Changing a nanobody against a bacterial PqqA binding protein

A loop asparagine, just ahead of a helix, is the landmark of this site on the bacterial PqqA binding protein. All three CDR loops of the starting nanobody meet it. None of the binders here has been made or tested, so the structures and the effects on binding are all predictions.

Target sequence: MHDNDIPAIAPLYRFQWEEAQNCYVLLYPEGMIKLNLSAGEILEHCNGKLNINAIIALLQQKYPQANLANDVREFLETAHNNGWLSTEN

Starting nanobody: EVQLVESGGGLVQPGRSLTLSCAASGFSSFFYTTGWYRQAPGKQRELVAAIDGDRTNYADSVKGRFTISRDNAKNSIYLQMNSLRPEDTALYYCAARGWTPLSKIYWGQGTQVTVSS

The predicted pose of the binder on its target:
């Protein structure tokens, strides 16, 4: 994936907060993937409107003392390889 | 090249306090679920405390005595241990796990905490 790519949750998946599990999840027809809070926060910005640079900038503004850029890129690459994301350029 | 390096362990008397530090490199500690585990001689390794974003979780045996925290600027996590008891004696490990419960766990080398008279 490239920093100008625009990720969105892939059509097979529903991204949501799951009260019973007390975490973010990706739901699909045969199961559920539990996510930690930071992964869920990244996926909240995967809305088909923001490119990867913009997502990093928003998270970096929110957490100015952290260096998040490479970790966000690595997560998004893994999420894309797992089929959780679709991209537009 | 994920590394976790613990420090701050030592010998202390019961009722005293100690702060453990874990310096993380190769990843942002904010992004990972990070925490502390301990292993006493002859026992299995157990979770002591974890931090995930702003959420913390503690073993029942340490609630009210131990506090986990994270410093994003230093990419470090800390365990403040108050009111130490002999049963807190263990090798304490810093740990980090990525974004799912099935993600690989990275471990530090451990720092020894000994609580005795």
């Amino acid at each position: 994936m490239h920093d100008n790519d625009i990720p969105a949750i892939a059509p097979l998946y529903r991204f949501q907060w799951e009260e019973a599990q007390n975490c973010y999840v990706l739901l699909y027809p045969e199961g559920m993937i539990k996510l930690n809070l930071s992964a869920g926060e990244i996926l909240e910005h995967c809305n088909g409107k923001l490119n990867i640079n913009a997502i990093i900038a928003l998270l970096q503004q929110k957490y100015p003392q952290a260096n998040l850029a490479n970790d966000v890129r690595e997560f998004l690459e893994t999420a894309h390889n797992n089929g959780w994301l679709s991209t537009e350029n | 090249e994920v590394q976790l390096v613990e420090s701050g362990g030592g010998l202390v008397q019961p009722g005293r306090s100690l702060t453990l530090s874990c310096a993380a490199s190769g990843f942002s500690s904010f992004f990972y679920t990070t925490g502390w585990y301990r292993q006493a001689p002859g026992k299995q390794r157990e979770l002591v405390a974890a931090i995930d974003g702003d959420r913390t979780n503690y073993a029942d045996s340490v609630k009210g005595r131990f506090t986990i925290s994270r410093d994003n600027a230093k990419n470090s996590i800390y365990l403040q241990m108050n009111s130490l008891r002999p049963e807190d004696t263990a090798l304490y490990y810093c740990a980090a796990r990525g974004w799912t419960p099935l993600s690989k766990i990275y471990w530090g080398q451990g720092t020894q905490v000994t609580v005795s008279s």

Numbering runs sequentially along each chain, with no antibody scheme, and the asparagine is target N36. Binder CDR1 lies against target S38, Y63, L68 and D71, CDR2 covers target L37, and CDR3 reaches from target K34 to F75. Each candidate is compared with the template, meaning the best design so far.

The first candidate is S28F in CDR1, and its predicted effect is neutral. The serine rests against target D71 and hydrogen bonds to it through the binder backbone. Phenylalanine keeps that bond and touches target A66 instead, while binder N72 loses target Q65 and A66, and binder F31 loses target I42. The gain and losses may cancel, and the template stays.

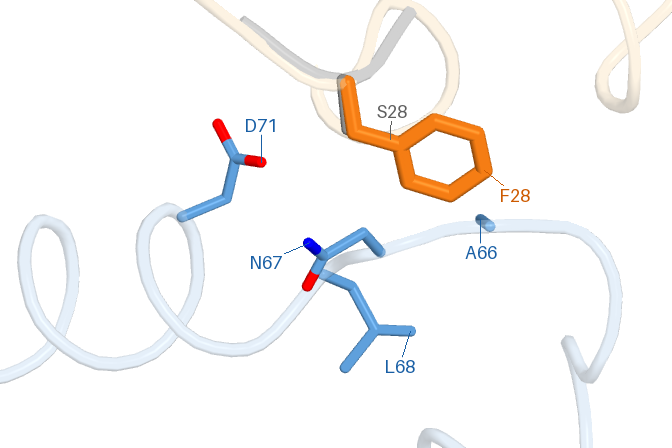
S28F is shown with the old side chain in gray, the new one in orange, and target A66, N67, L68 and D71 in blue. Throughout, dashed lines are the polar contacts of just the one model drawn; the text follows the consensus of the predictions, so the two can differ.

Pairing F27A in CDR1 with R97L in CDR3 has a strongly negative predicted effect. Binder F27 only grazes target D71, as R97 does target N36, yet the candidate cannot be placed reliably on the target. Such light contacts do not explain the loss, though either residue might support a loop's shape.

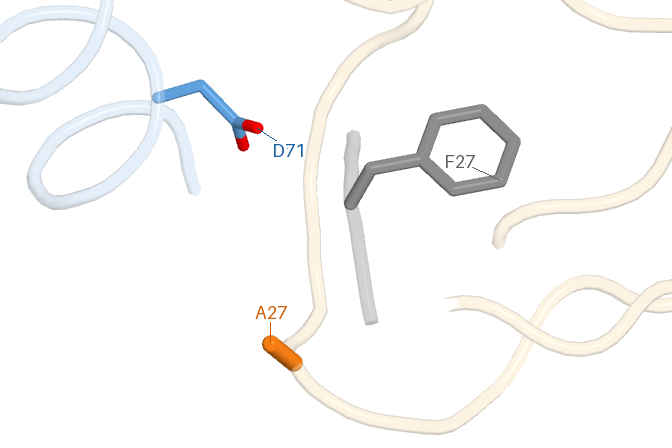
F27A is laid onto the template's pose beside target D71.

For D52I with R55T, both in CDR2, the predicted effect is negative. Binder D52 sits against target N36 and L37 and hydrogen bonds to the L37 backbone, while R55 lies on L37 and bonds to the backbone of target N22. No dependable pose emerges. Isoleucine cannot make the first bond and threonine may be too short for the second, so either could be responsible.

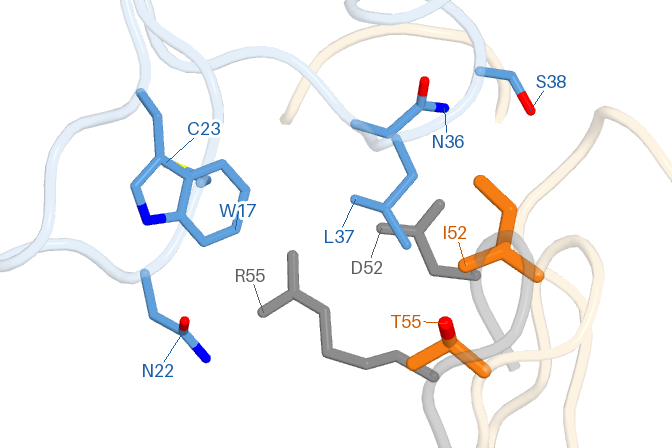
D52I and R55T appear with target residues including N22, N36 and L37.

T100D, alone in CDR3, comes out strongly negative in the prediction. The threonine lightly brushes target I33, K34, L35 and W84, and the aspartate's placement is uncertain. Apart from the lysine this patch is hydrophobic, so a carboxylate may lose water there with little in return.

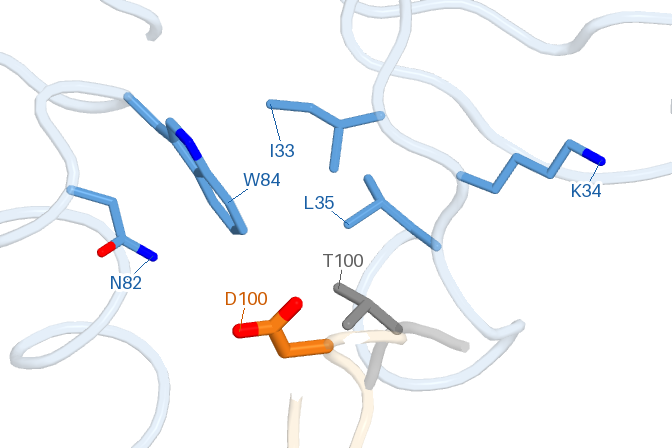
T100D is overlaid on the template's pose near target I33, K34, L35 and W84.

S28F returns alongside F30N, with a negative predicted effect. In the template, binder S28 meets target D71 and F30 lies across target S38, Y63 and L68. The new contacts are unresolved. Since S28F alone is neutral, suspicion falls on a polar asparagine facing a largely greasy surface, or on the combination.

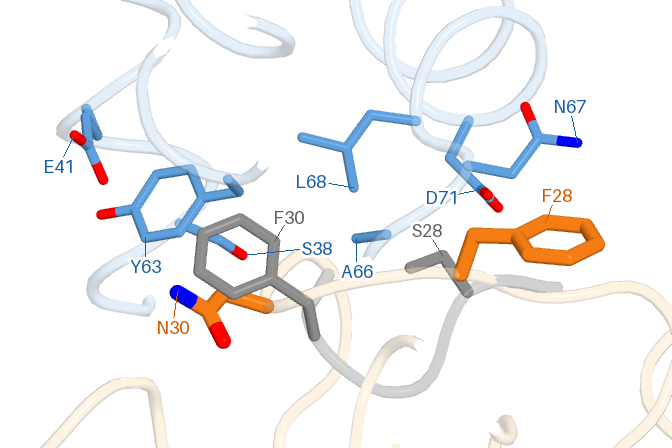
F30N and S28F are set on the template's pose by target S38, Y63, L68 and D71.

The prediction for F31W with W99Q is strongly negative. Binder F31 in CDR1 touches target S38, I42, D71 and F75, W99 in CDR3 touches target A39, F75 and T78, and both backbones bond to target N36. The candidate has no trustworthy pose. Crowding at 31 and loss of aromatic surface at 99 are both plausible causes.

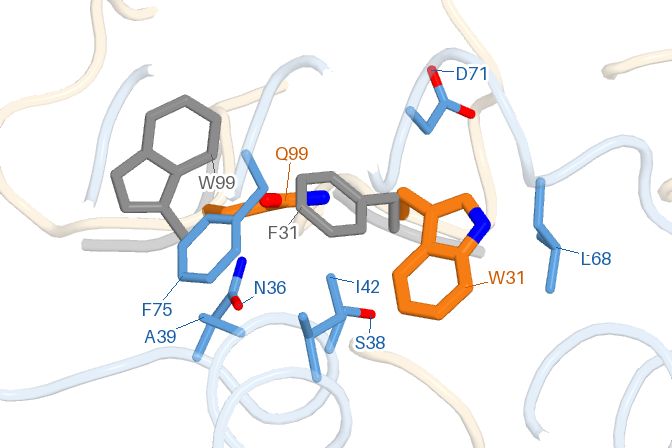
F31W and W99Q are drawn among target N36, S38, A39, I42, D71 and F75.

D52L by itself gives a negative predicted effect. Its binding geometry is unclear, but leucine branches much like aspartate and has no oxygens to accept a hydrogen bond. That suggests the bond from binder D52 to the backbone of target L37 is worth more than extra hydrophobic surface.

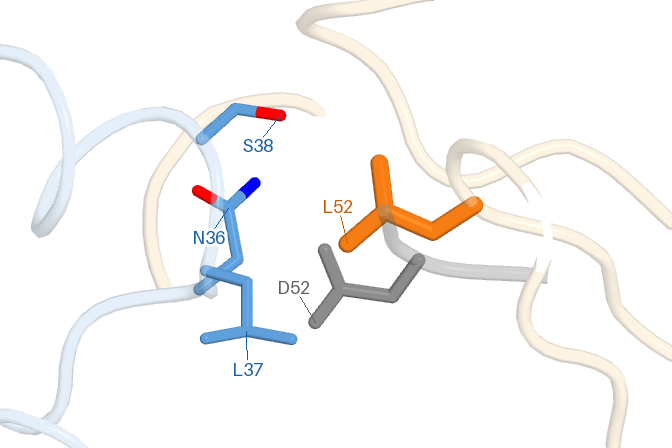
D52L is shown next to target N36, L37 and S38.

Combining T33P in CDR1 with D52E is also predicted to be negative. Binder T33 only skims target N36, and neither new residue can be located with confidence. Glutamate keeps the charge but may overshoot the target L37 backbone, while proline could distort the end of CDR1.

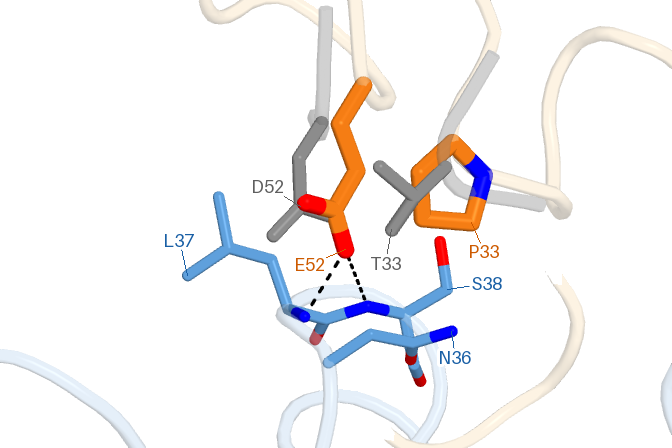
D52E and T33P appear beside target N36, L37 and S38.

With F31Y, the predicted effect is negative. The change adds just a hydroxyl to a ring that sits against target S38, I42, D71 and F75. There is no reliable pose to inspect, but the hydroxyl may lack room or a polar partner.

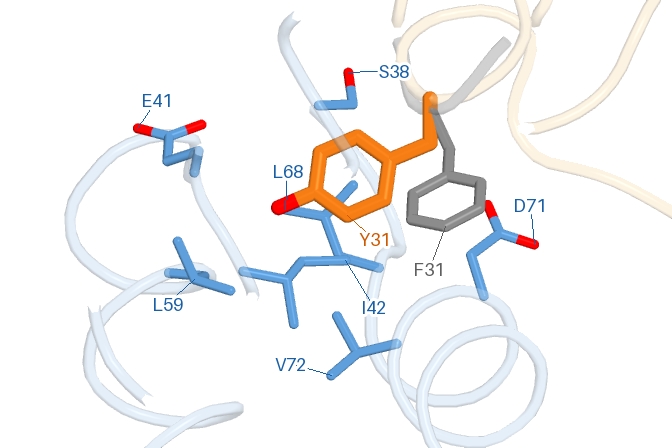
F31Y is pictured with target residues including S38, I42, L68 and D71.

F30A together with F31M has a positive predicted effect. Alanine gives up the contacts of binder F30 with target Y63 and L68, and only grazes S38 and A66. Methionine takes over Y63 and L68 and keeps target S38 and D71, though it lacks the contacts of F31 with target I42 and F75 and, in this model, its backbone bonds. One flexible chain may fit here better than two neighboring rings, but neither change can be credited alone. Both enter the template.

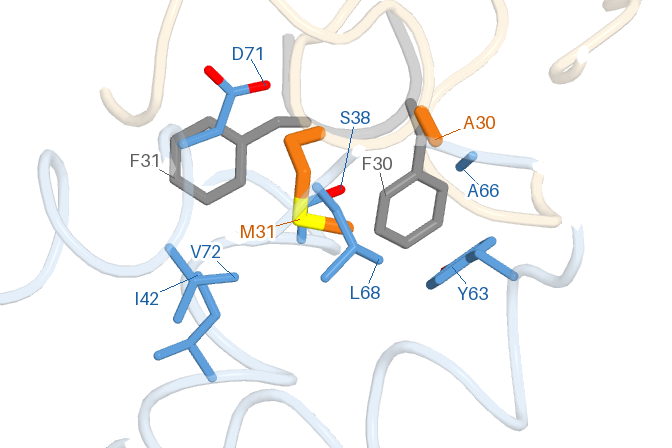
F31M and F30A are shown against target S38, I42, Y63, A66, L68 and D71.

On this template, W99F is strongly negative in the prediction. The tryptophan now lies on target A39, E74 and F75, with its backbone still bonded to that of N36. The phenylalanine version finds no convincing pose. Perhaps the smaller ring cannot hold CDR3 in place with the rest of the loop as it stands.

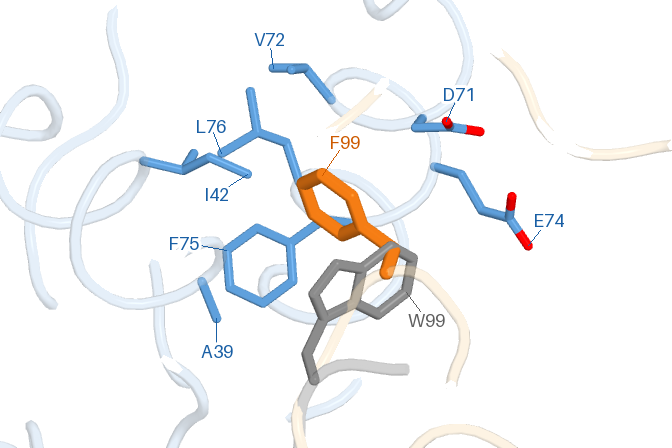
W99F is superimposed on the template's pose near target A39, I42, E74 and F75.

P101S in CDR3 produces a strongly positive predicted effect. Proline merely leans on target K34, whereas serine forms a backbone-to-backbone hydrogen bond with it. Proline has no amide hydrogen, so replacing it probably lets the loop pair with the edge of this target strand. Binder W99 also gains target S38 and I42, and binder S28 gains target L68. The change is carried forward.

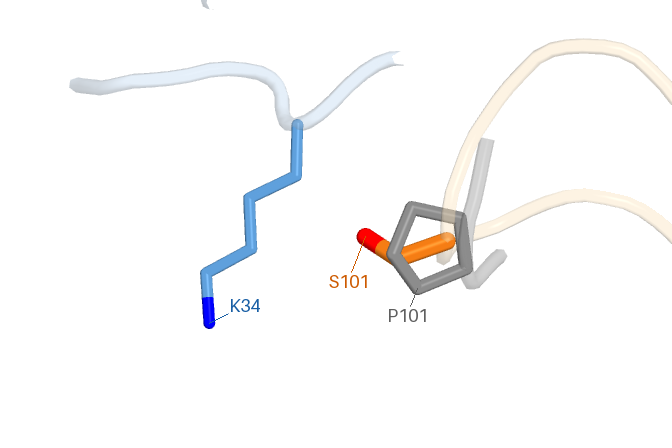
P101S is drawn beside target K34.

The predicted effect of R97H is negative. Both side chains scarcely reach target N36, so the direct contact explains little. Elsewhere, binder A30 loses a backbone bond that the template makes to target S38, and binder D54 comes near the like charge of target E41. The cost may lie in a shift of the whole interface.

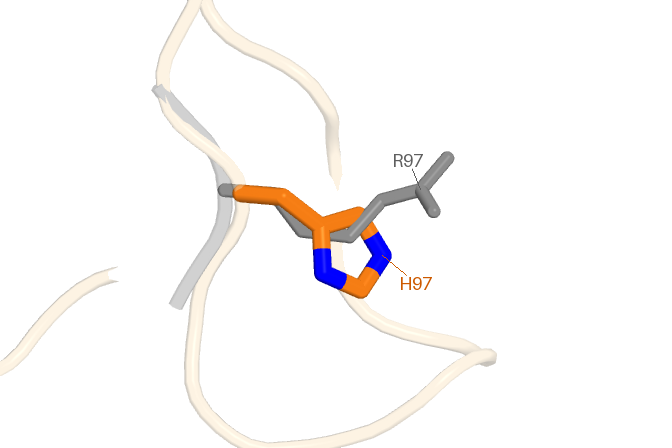
R97H is shown with no target residue close enough to draw.

W99Y is neutral in the prediction. Tyrosine keeps the backbone bond to target N36 and the contacts with A39 and F75. It gives up packing against target S38, I42 and D71 but hydrogen bonds to the D71 backbone, which may compensate. The template keeps tryptophan.

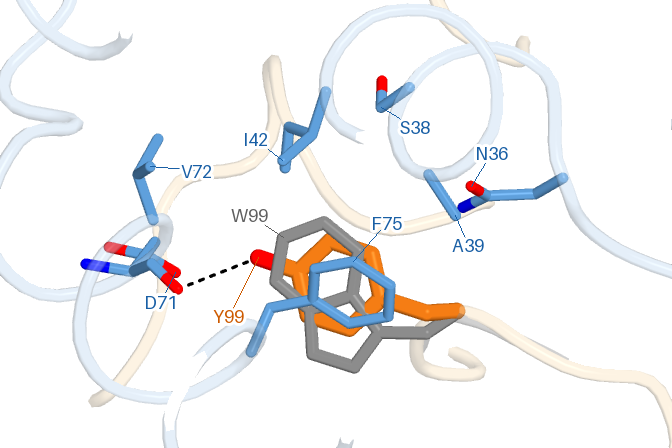
W99Y appears among target N36, S38, A39, I42, D71 and F75.

A candidate with M31V and S101N has a strongly negative predicted effect. Binder M31 spans target S38, Y63, L68 and D71, S101 pairs with target K34, and neither replacement can be placed securely. Asparagine could in principle keep the backbone bond, so short, branched valine is a reasonable suspect, but the two are not separated.

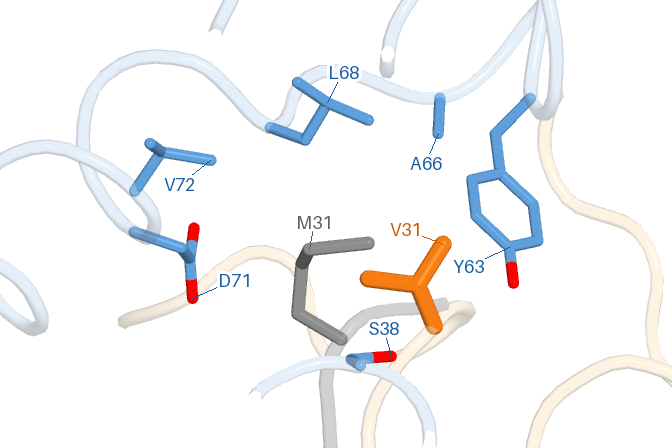
M31V is laid onto the template's pose by target S38, Y63, L68 and D71.

R55Q plus R97E is likewise predicted to be strongly negative. Glutamine touches target L37 but loses the arginine's bond to the target N22 backbone, and binder position 97 still hardly meets target N36. Binder A30 and M31 lose backbone bonds to target S38 and N36, and W99 trades target S38 for E74. The pair also makes the binder more negative, which may be unwelcome near the site's acidic residues.

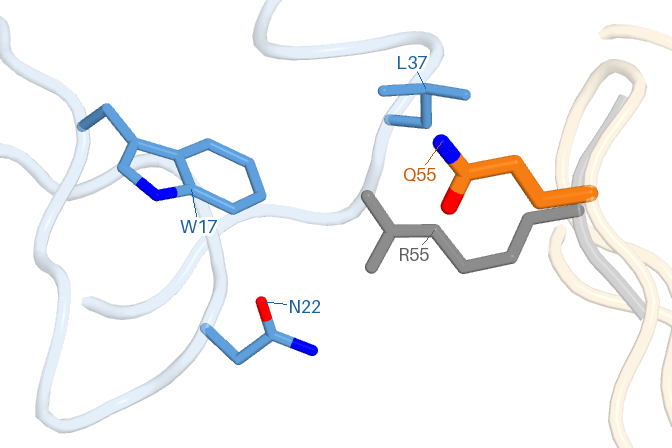
R55Q is shown with target W17, N22 and L37.

For S28L with W99Q, the prediction is strongly negative. Leucine makes no lasting contact where serine meets target L68 and D71. Glutamine keeps target N36, A39 and F75 but loses S38, I42 and D71. Binder A30 and M31 both come off target Y63, and gains such as a bond from binder S29 to target D71 apparently fall short. Either change could drive this rearrangement.

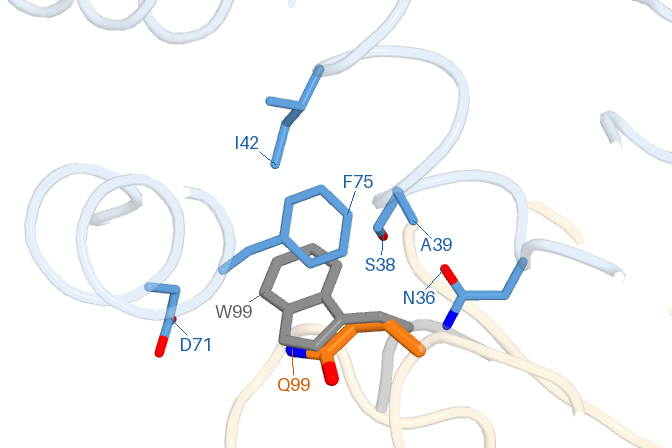
W99Q is pictured with target N36, S38, A39, I42, D71 and F75.

W99F combined with K104P, both in CDR3, has a positive predicted effect. Phenylalanine keeps the tryptophan's backbone bond to target N36 and its contacts with S38, A39, I42, D71 and F75. Neither lysine nor proline at binder position 104 touches the target steadily. Between them, binder T100 gains target L35, S101 adds a bond to the target K34 backbone, and L102 gains target I33. Proline may stiffen the loop favorably, but the earlier W99F candidate lacks both S101 and P104, so the reversal cannot be assigned to one residue. Both changes are kept.

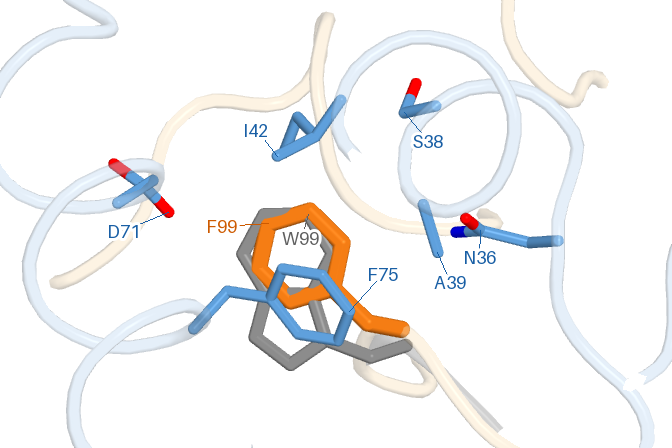
W99F is drawn against target N36, S38, A39, I42, D71 and F75.

That candidate is the best overall, carrying F30A, F31M, W99F, P101S and K104P. Its predicted effect relative to the start is strongly positive, and its interface is modelled with confidence.

Final nanobody: EVQLVESGGGLVQPGRSLTLSCAASGFSSAMYTTGWYRQAPGKQRELVAAIDGDRTNYADSVKGRFTISRDNAKNSIYLQMNSLRPEDTALYYCAARGFTSLSPIYWGQGTQVTVSS

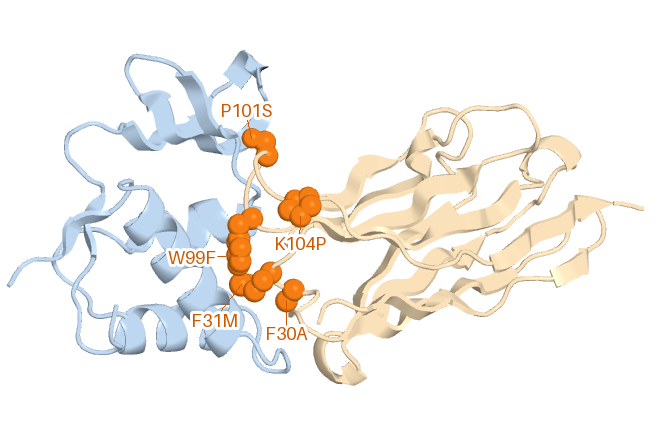
The whole final complex is shown with the target in pale blue, the binder in pale orange, and side chains that differ from the start as orange spheres.

Against this target, the predictions favor a CDR3 whose backbone pairs with target K34 and N36. Serine in place of proline at binder position 101 is the clearest single gain. Position 99 does best with an aromatic ring over target A39 and F75, though which ring works depends on the surrounding loop, and phenylalanine succeeds only alongside S101 and P104. Binder T100 and L102 cover the hydrophobic patch around target I33 and W84, and aspartate at 100 is one to avoid.

In CDR1, the predictions favor alanine at 30 paired with methionine at 31, reaching target Y63 and L68, while candidates with larger rings or valine at 31 fare poorly. In CDR2, they favor keeping D52 and R55 for their bonds to the target backbone at L37 and N22, and the final model adds a salt bridge from binder D54 to target K62. They also favor leaving binder R97 alone: it hardly touches the target, yet every candidate that replaces it is predicted to be worse.